# Side-chain replacements in a minibinder against HisH

The target is the imidazole glycerol phosphate synthase subunit HisH from Aquifex aeolicus.

Target sequence: MRTVVIDYGMGNLRSVSKALEAVGFPEVVVSNDYRVASEADVLVLPGVGAFGDAMKNLEELNLVSVIRRHIEKGKPFLGICLGLQLLFEKSYEHGEHRGLGILKGEVILLPLGVKIPHIGWNQLWFKKESEILEGLKEGDFVYFVHSYRVVPEDESVVLTKTDYGEYFVSSIELDNVVAFQFHPEKSQKKGLKLLENFKRKAEKLTT

Starting binder sequence: SEDEAIDAAIERRQREVIEDMNRADEEARRAGASEEELRRIFDEYNAIDFALVDLFLDNWGRRR

Predicted complex (target, then binder):
Amino acid sequence: MRTVVIDYGMGNLRSVSKALEAVGFPEVVVSNDYRVASEADVLVLPGVGAFGDAMKNLEELNLVSVIRRHIEKGKPFLGICLGLQLLFEKSYEHGEHRGLGILKGEVILLPLGVKIPHIGWNQLWFKKESEILEGLKEGDFVYFVHSYRVVPEDESVVLTKTDYGEYFVSSIELDNVVAFQFHPEKSQKKGLKLLENFKRKAEKLTT
Amino acid sequence: SEDEAIDAAIERRQREVIEDMNRADEEARRAGASEEELRRIFDEYNAIDFALVDLFLDNWGRRR
């Protein structure tokens, strides 16, 4: 099972690849090459920074169609932080930018009246049953660093919510697609458990 | 176990670093800090956090 962590020039991917290897992913490759990504059994889309810059970089590297095709084929996909946000139709971060359009909805600023960015450990509250949440408990802490949040049109994709001024969507799951607003690679034991559960899901989808 | 104690110590230090960063950020904002100064505060503490993340993952991987 080959896992490709997409390197589109934004963020520090070392912690992501190390965390995937630590939970037992057998072949983890970091690449910006669309041909390498197109042959992946599992795609991981990480990232930090501005939504518009990320979409520009993905487009210039010919990765947009590769990601869409991977997902359409029912192959395991993991989005992390910006990688969750990029799945949506559009973002209002520094203007209006189109996303990958995998999920209907938009990306908007966190509520006014709280400190933006949201940086720190915060709790997960479960919205549906999933193998992704196996071995976790309501109120478990994970690490967040973000200024924007996703607003899905379809509430059934929501896996968890988190309270920060008001409840926001902290993770989603739709069939083969899983994505987290937090950083599981920086969330210690609970984060590694989430990645281990995703690995188990990915193994089922690739056999 | 000793491995559990080591993991807990790293996690506690990470939480302390993030708490210290948020406190420094709040104090700087009250003092009228520029966006550039706020970025420097974040980058300084974030570098410490990445080092602790690396340490945790290295110790975890060795045991698995």

All structures and outcomes here reflect how a prediction model sees the interface, and none is a laboratory measurement.

## 1. Asn22Arg

If we introduce Asn22Arg into helix 1 of the binder, the prediction is looser binding. Asn22 hydrogen-bonds to the backbone of target Ile119, whereas arginine only grazes that residue. Other contacts shift too: the salt bridge to target Lys115 passes from binder Asp25 to Glu26, and binder Phe42 loses contact with target Ile119. The short amide probably fits against this backbone better than a long, charged side chain. Asn22 stays.

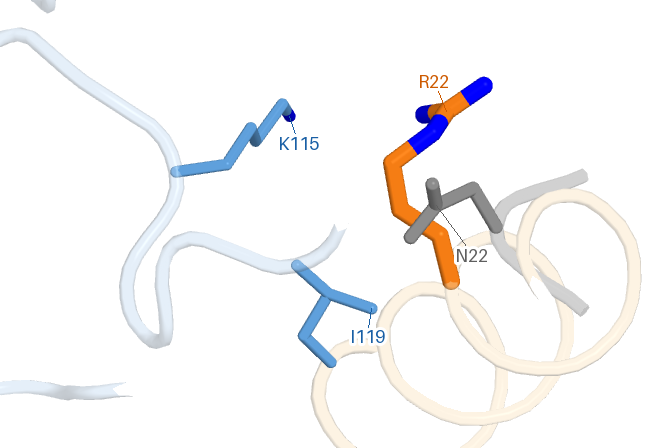
Asn22Arg beside target Lys115 and Ile119, with the old side chain in gray, the new one in orange and target residues in blue. Dashes in these pictures mark polar contacts in a single prediction; the text counts only contacts that most of the models share.

## 2. Asp25Glu

The Asp25Glu mutant, modelled in complex with the target, seems no different as a binder. Either acid at this helix 1 position forms a salt bridge with target Lys115, suggesting that the pairing tolerates an extra methylene group. The parent sequence is retained.

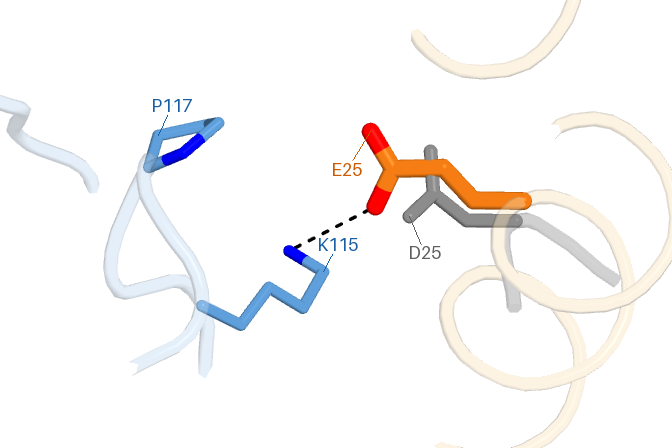
Asp25Glu with target Lys115 and Pro117.

## 3. Arg15Trp

The replacement Arg15Trp is made in helix 1, and the predicted outcome for binding is an improvement. Arginine rests against target Trp121, while tryptophan contacts both Trp121 and Phe141. Binder Asn22 also gains a hydrogen bond to target Lys115. The broad indole ring plausibly covers this aromatic strand surface better than a flexible cation does. This mutant becomes the parent sequence.

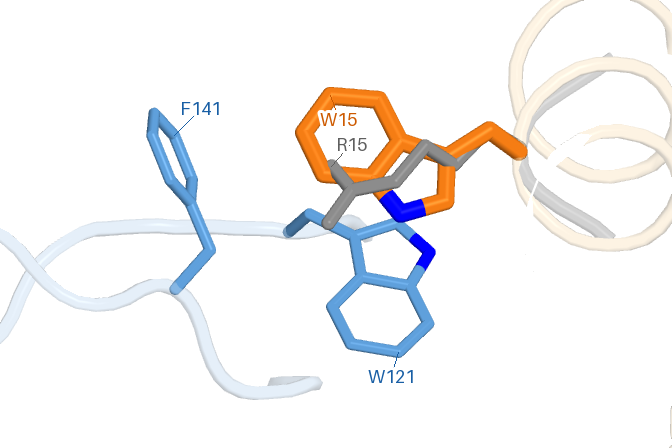
Arg15Trp with target Trp121 and Phe141.

## 4. Phe56Glu

After Phe56Glu in helix 2, the binder shows a large loss in predicted affinity relative to the parent sequence. Phe56 lies against target Gln188, Lys189 and Leu192. The mutant cannot be placed reliably on the target, so its contacts are unknown, although bringing a carboxylate into a partly nonpolar site may be costly. The replacement is dropped.

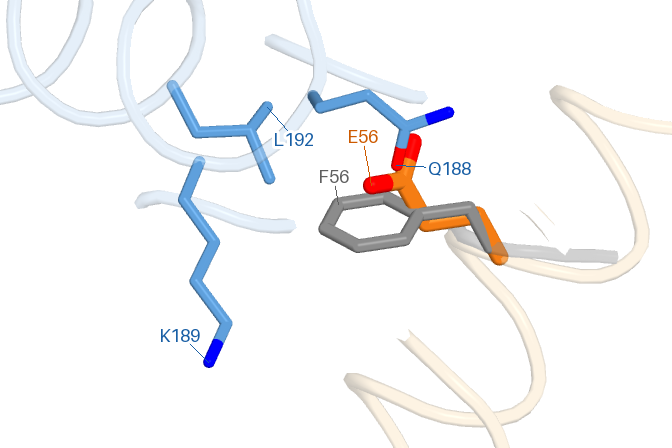
Phe56Glu with target Gln188, Lys189 and Leu192.

## 5. Asn22Ile

Following Asn22Ile, the computed affinity of the binder decreases relative to the parent sequence. Asparagine hydrogen-bonds to target Lys115 and the backbone of target Ile119. The isoleucine side chain can form neither bond and makes little contact with either residue. Together with the arginine result, this suggests that the site needs a compact polar group. Asn22 is kept.

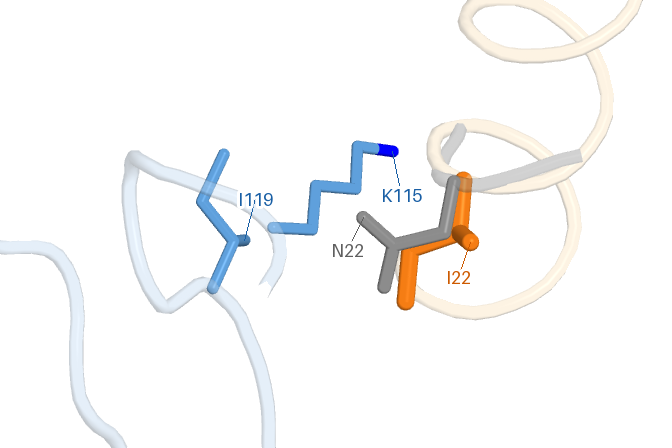
Asn22Ile with target Lys115 and Ile119.

## 6. Phe42Tyr

Predicted affinity for the target after Phe42Tyr is unchanged. Both rings sit against target Ile119 and Val145 from helix 2, and the added hydroxyl makes no hydrogen bond across the interface. The shared aromatic ring appears to be what counts. The parent sequence keeps Phe42.

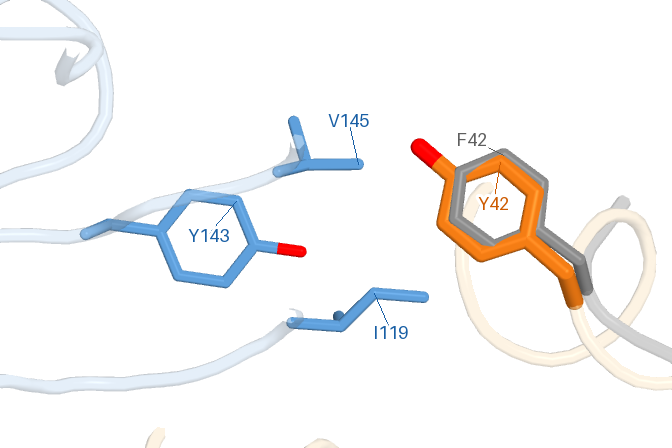
Phe42Tyr with target Ile119, Tyr143 and Val145.

## 7. Asp49Glu and Arg64Ile

If we introduce Asp49Glu in helix 2 and Arg64Ile in the terminal loop, binding is expected to hold steady. Glu49 preserves the salt bridge to target Lys186, although binder Asn46 loses its hydrogen bond to that lysine. Ile64 settles against target Ala22 and Val23, where arginine only skims Ala22. These effects may offset each other, or both may be small. Neither replacement is carried forward.

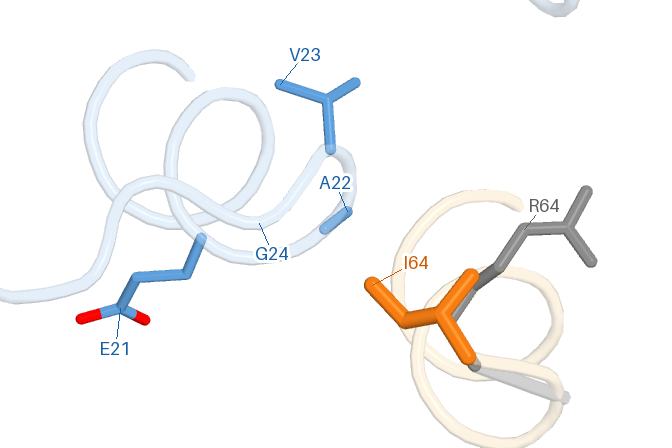
Arg64Ile with target Glu21, Ala22, Val23 and Gly24.

## 8. Asp49Met and Leu57Thr

Modelled with the target, the mutant carrying Asp49Met and Leu57Thr in helix 2 seems to bind about as well as the parent sequence. Met49 trades the salt bridge for packing against target Tyr143 and Lys186, and binder Asn46 loses its hydrogen bond to the lysine. Thr57 keeps leucine's contact with target Lys18 but gives up Ala19 and Leu192. Packing gained at one position might balance packing lost at the other, but the pair does not separate them. Neither is kept.

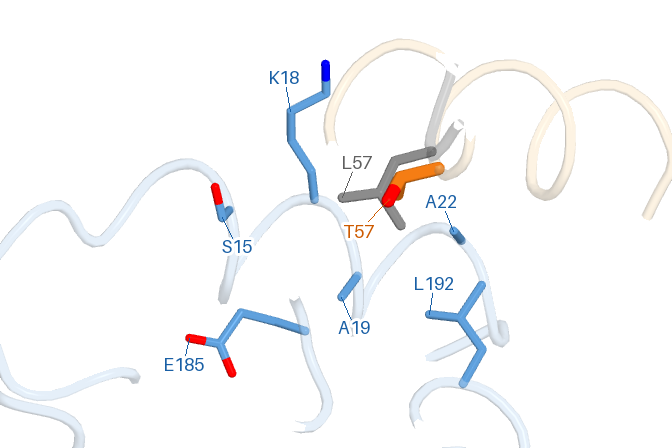
Leu57Thr with nearby target residues, including Lys18, Ala19 and Leu192.

## 9. Gln14Met

Helix 1 receives the replacement Gln14Met, and the computed outcome is no change in binding. Methionine still lies against target Gln188 but lacks glutamine's hydrogen bond to it. That bond may add little net stability, or nonpolar contact may make up for it. Gln14 remains.

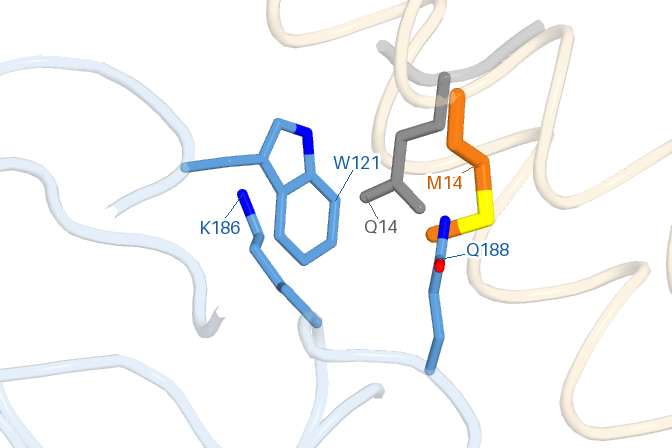
Gln14Met with target Trp121, Lys186 and Gln188.

## 10. Trp15Leu and Leu57His

After Trp15Leu and Leu57His, the binder is predicted to have far lower affinity than the parent sequence. Leu15 keeps contact with target Trp121 but loses Phe141. His57 retains leucine's partners, adds target Ser15 and Glu185, and hydrogen-bonds to the Glu185 backbone. Reduced aromatic coverage, the cost of burying a polar imidazole, or both could be responsible. Added contacts evidently do not guarantee a better prediction, and both replacements are discarded.

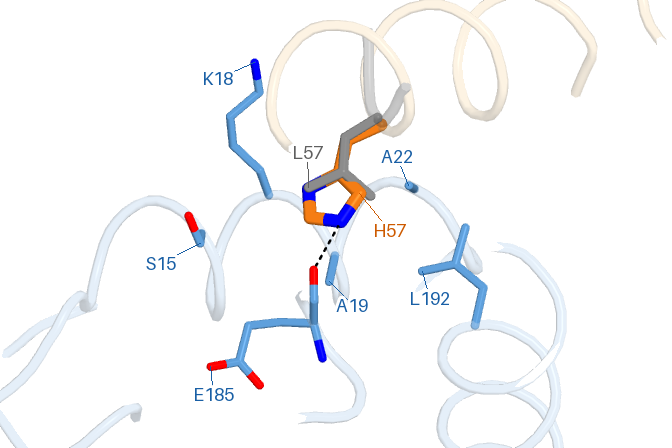
Leu57His with nearby target residues, including Ser15, Lys18, Ala19, Glu185 and Leu192.

## 11. Phe56Leu

With the parent sequence as reference, modelled affinity following Phe56Leu increases. Phenylalanine contacts target Gln188, Lys189 and Leu192, whereas leucine only brushes Gln188, so the local contacts do not explain the gain. Elsewhere, binder Trp15 acquires a hydrogen bond to target Gln188. A smaller side chain that, unlike glutamate, remains nonpolar may let the binder seat better. Leu56 joins Trp15 in the parent sequence.

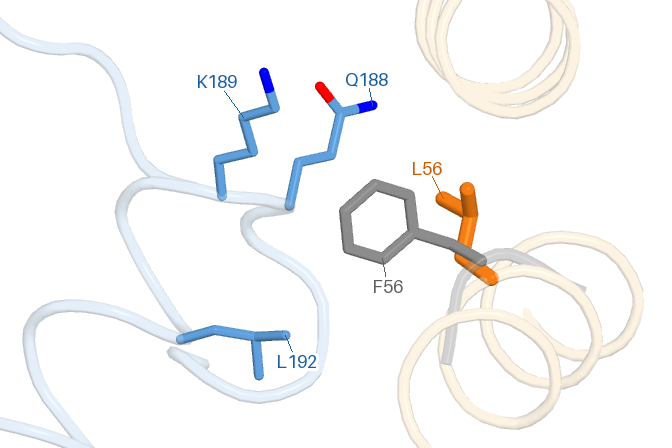
Phe56Leu with target Gln188, Lys189 and Leu192.

## 12. Asp49Phe and Phe50Glu

Predicted affinity after Asp49Phe and Phe50Glu is improved. These helix 2 neighbours effectively exchange roles. In the parent sequence, Asp49 forms the salt bridge with target Lys186, and Phe50 touches target Asn12 and Lys186. In the mutant, Glu50 supplies the salt bridge, while Phe49 meets target Trp121, Tyr143 and Lys186.

Binder Asp54 gains a hydrogen bond to target Ser15, and binder Gln14 and Asn46 lose theirs to target Lys186. The likely benefit is that a ring reaches the target's aromatic patch while the lysine keeps an acidic partner, though neither replacement can be credited alone. Both enter the parent sequence.

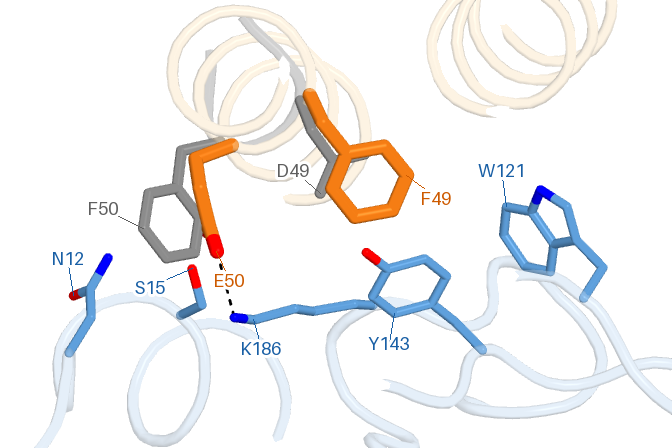
Asp49Phe and Phe50Glu with target Asn12, Ser15, Trp121, Tyr143 and Lys186.

## 13. Leu57Ile

If we introduce Leu57Ile, the model shows steady binding. Isoleucine maintains contact with target Lys18 and Ala19 but no longer reaches Ser15 or Leu192, which suggests that those two contacts are dispensable at this position. Leu57 stays.

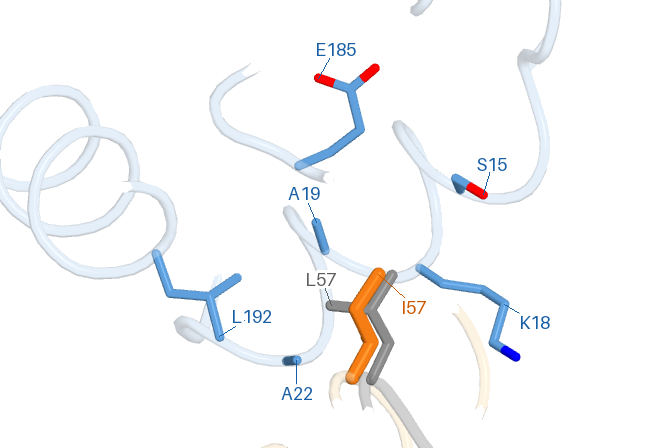
Leu57Ile with nearby target residues, including Ser15, Lys18, Ala19 and Leu192.

## 14. Phe42Arg

The Phe42Arg mutant, modelled in complex with the target, appears to be a much weaker binder. The ring's contacts with target Ile119 and Val145 disappear, and the binder adopts a different pose, in which Arg42 hydrogen-bonds to target Asn122 and touches Phe141. A nonpolar patch that accepts phenylalanine or tyrosine probably accommodates a charged group poorly. The parent sequence is retained.

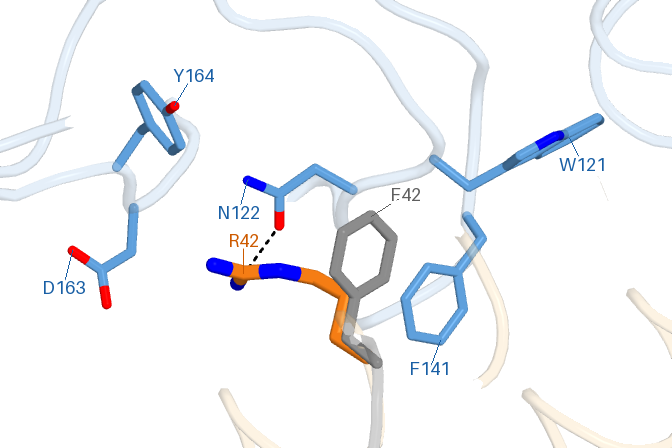
Phe42Arg, with the old binder laid onto the new pose, near target Trp121, Asn122, Phe141, Asp163 and Tyr164.

## 15. Gly61Leu

The replacement Gly61Leu is made near the end of helix 2, with no predicted change in binding. Glycine scarcely reaches target Ala22, while leucine lies against Lys18, Glu21 and Ala22 of the target helix. The added contact brings no evident benefit, perhaps because it sits at the edge of the interface. Gly61 is kept.

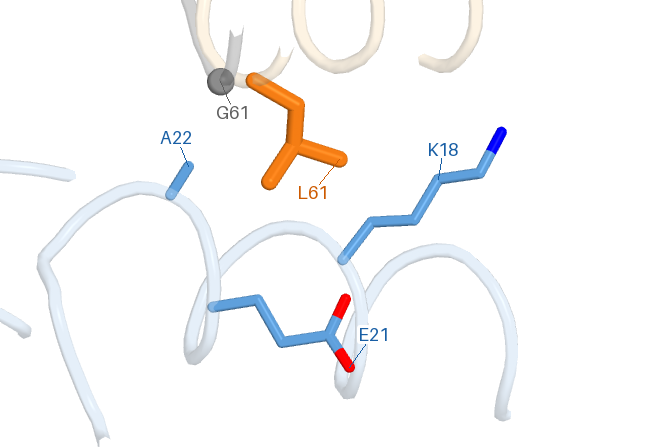
Gly61Leu with target Lys18, Glu21 and Ala22.

## Final design

The best design is mutant 12, which carries Arg15Trp, Asp49Phe, Phe50Glu and Phe56Leu. It is predicted to bind far better than the starting design, and its interface is modelled with confidence.

Final binder sequence: SEDEAIDAAIERRQWEVIEDMNRADEEARRAGASEEELRRIFDEYNAIFEALVDLLLDNWGRRR

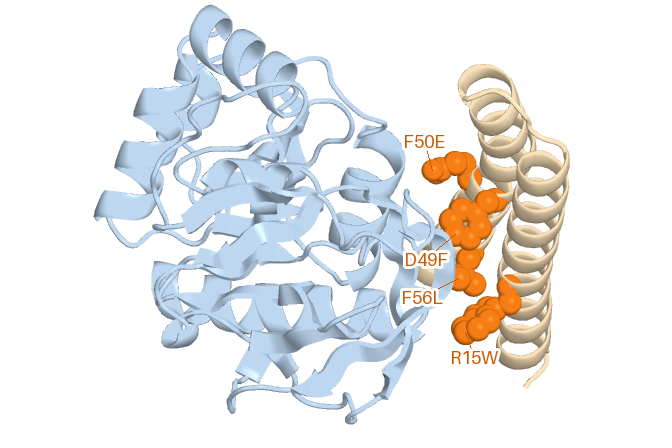
The whole final complex, with the target in pale blue, the binder in pale orange and side chains that differ from the start as orange spheres.

## What HisH wants from a binder

The predictions favor aromatic and other nonpolar side chains over the target's strands. Binder Trp15 covers target Trp121 and Phe141, binder Ile18 and Phe49 meet target Trp121 and Tyr143, and phenylalanine or tyrosine at binder position 42 covers target Ile119 and Val145.

They also favor well-placed polar partners around this surface. Binder Asn22 bonds to target Lys115 and the Ile119 backbone, and either acid at binder position 25 pairs with that lysine. Binder Glu50, tested only together with Phe49, pairs with target Lys186.

Near target Gln188, leucine is preferred to phenylalanine at binder position 56. Binder Leu57, for which isoleucine serves about as well, rests on the target's helices alongside binder Trp60, which is never varied.

The predictions argue against arginine at binder position 42, glutamate at 56, arginine or isoleucine at 22, and the combination of Leu15 with His57. Extra packing near the binder's C terminus shows no predicted advantage.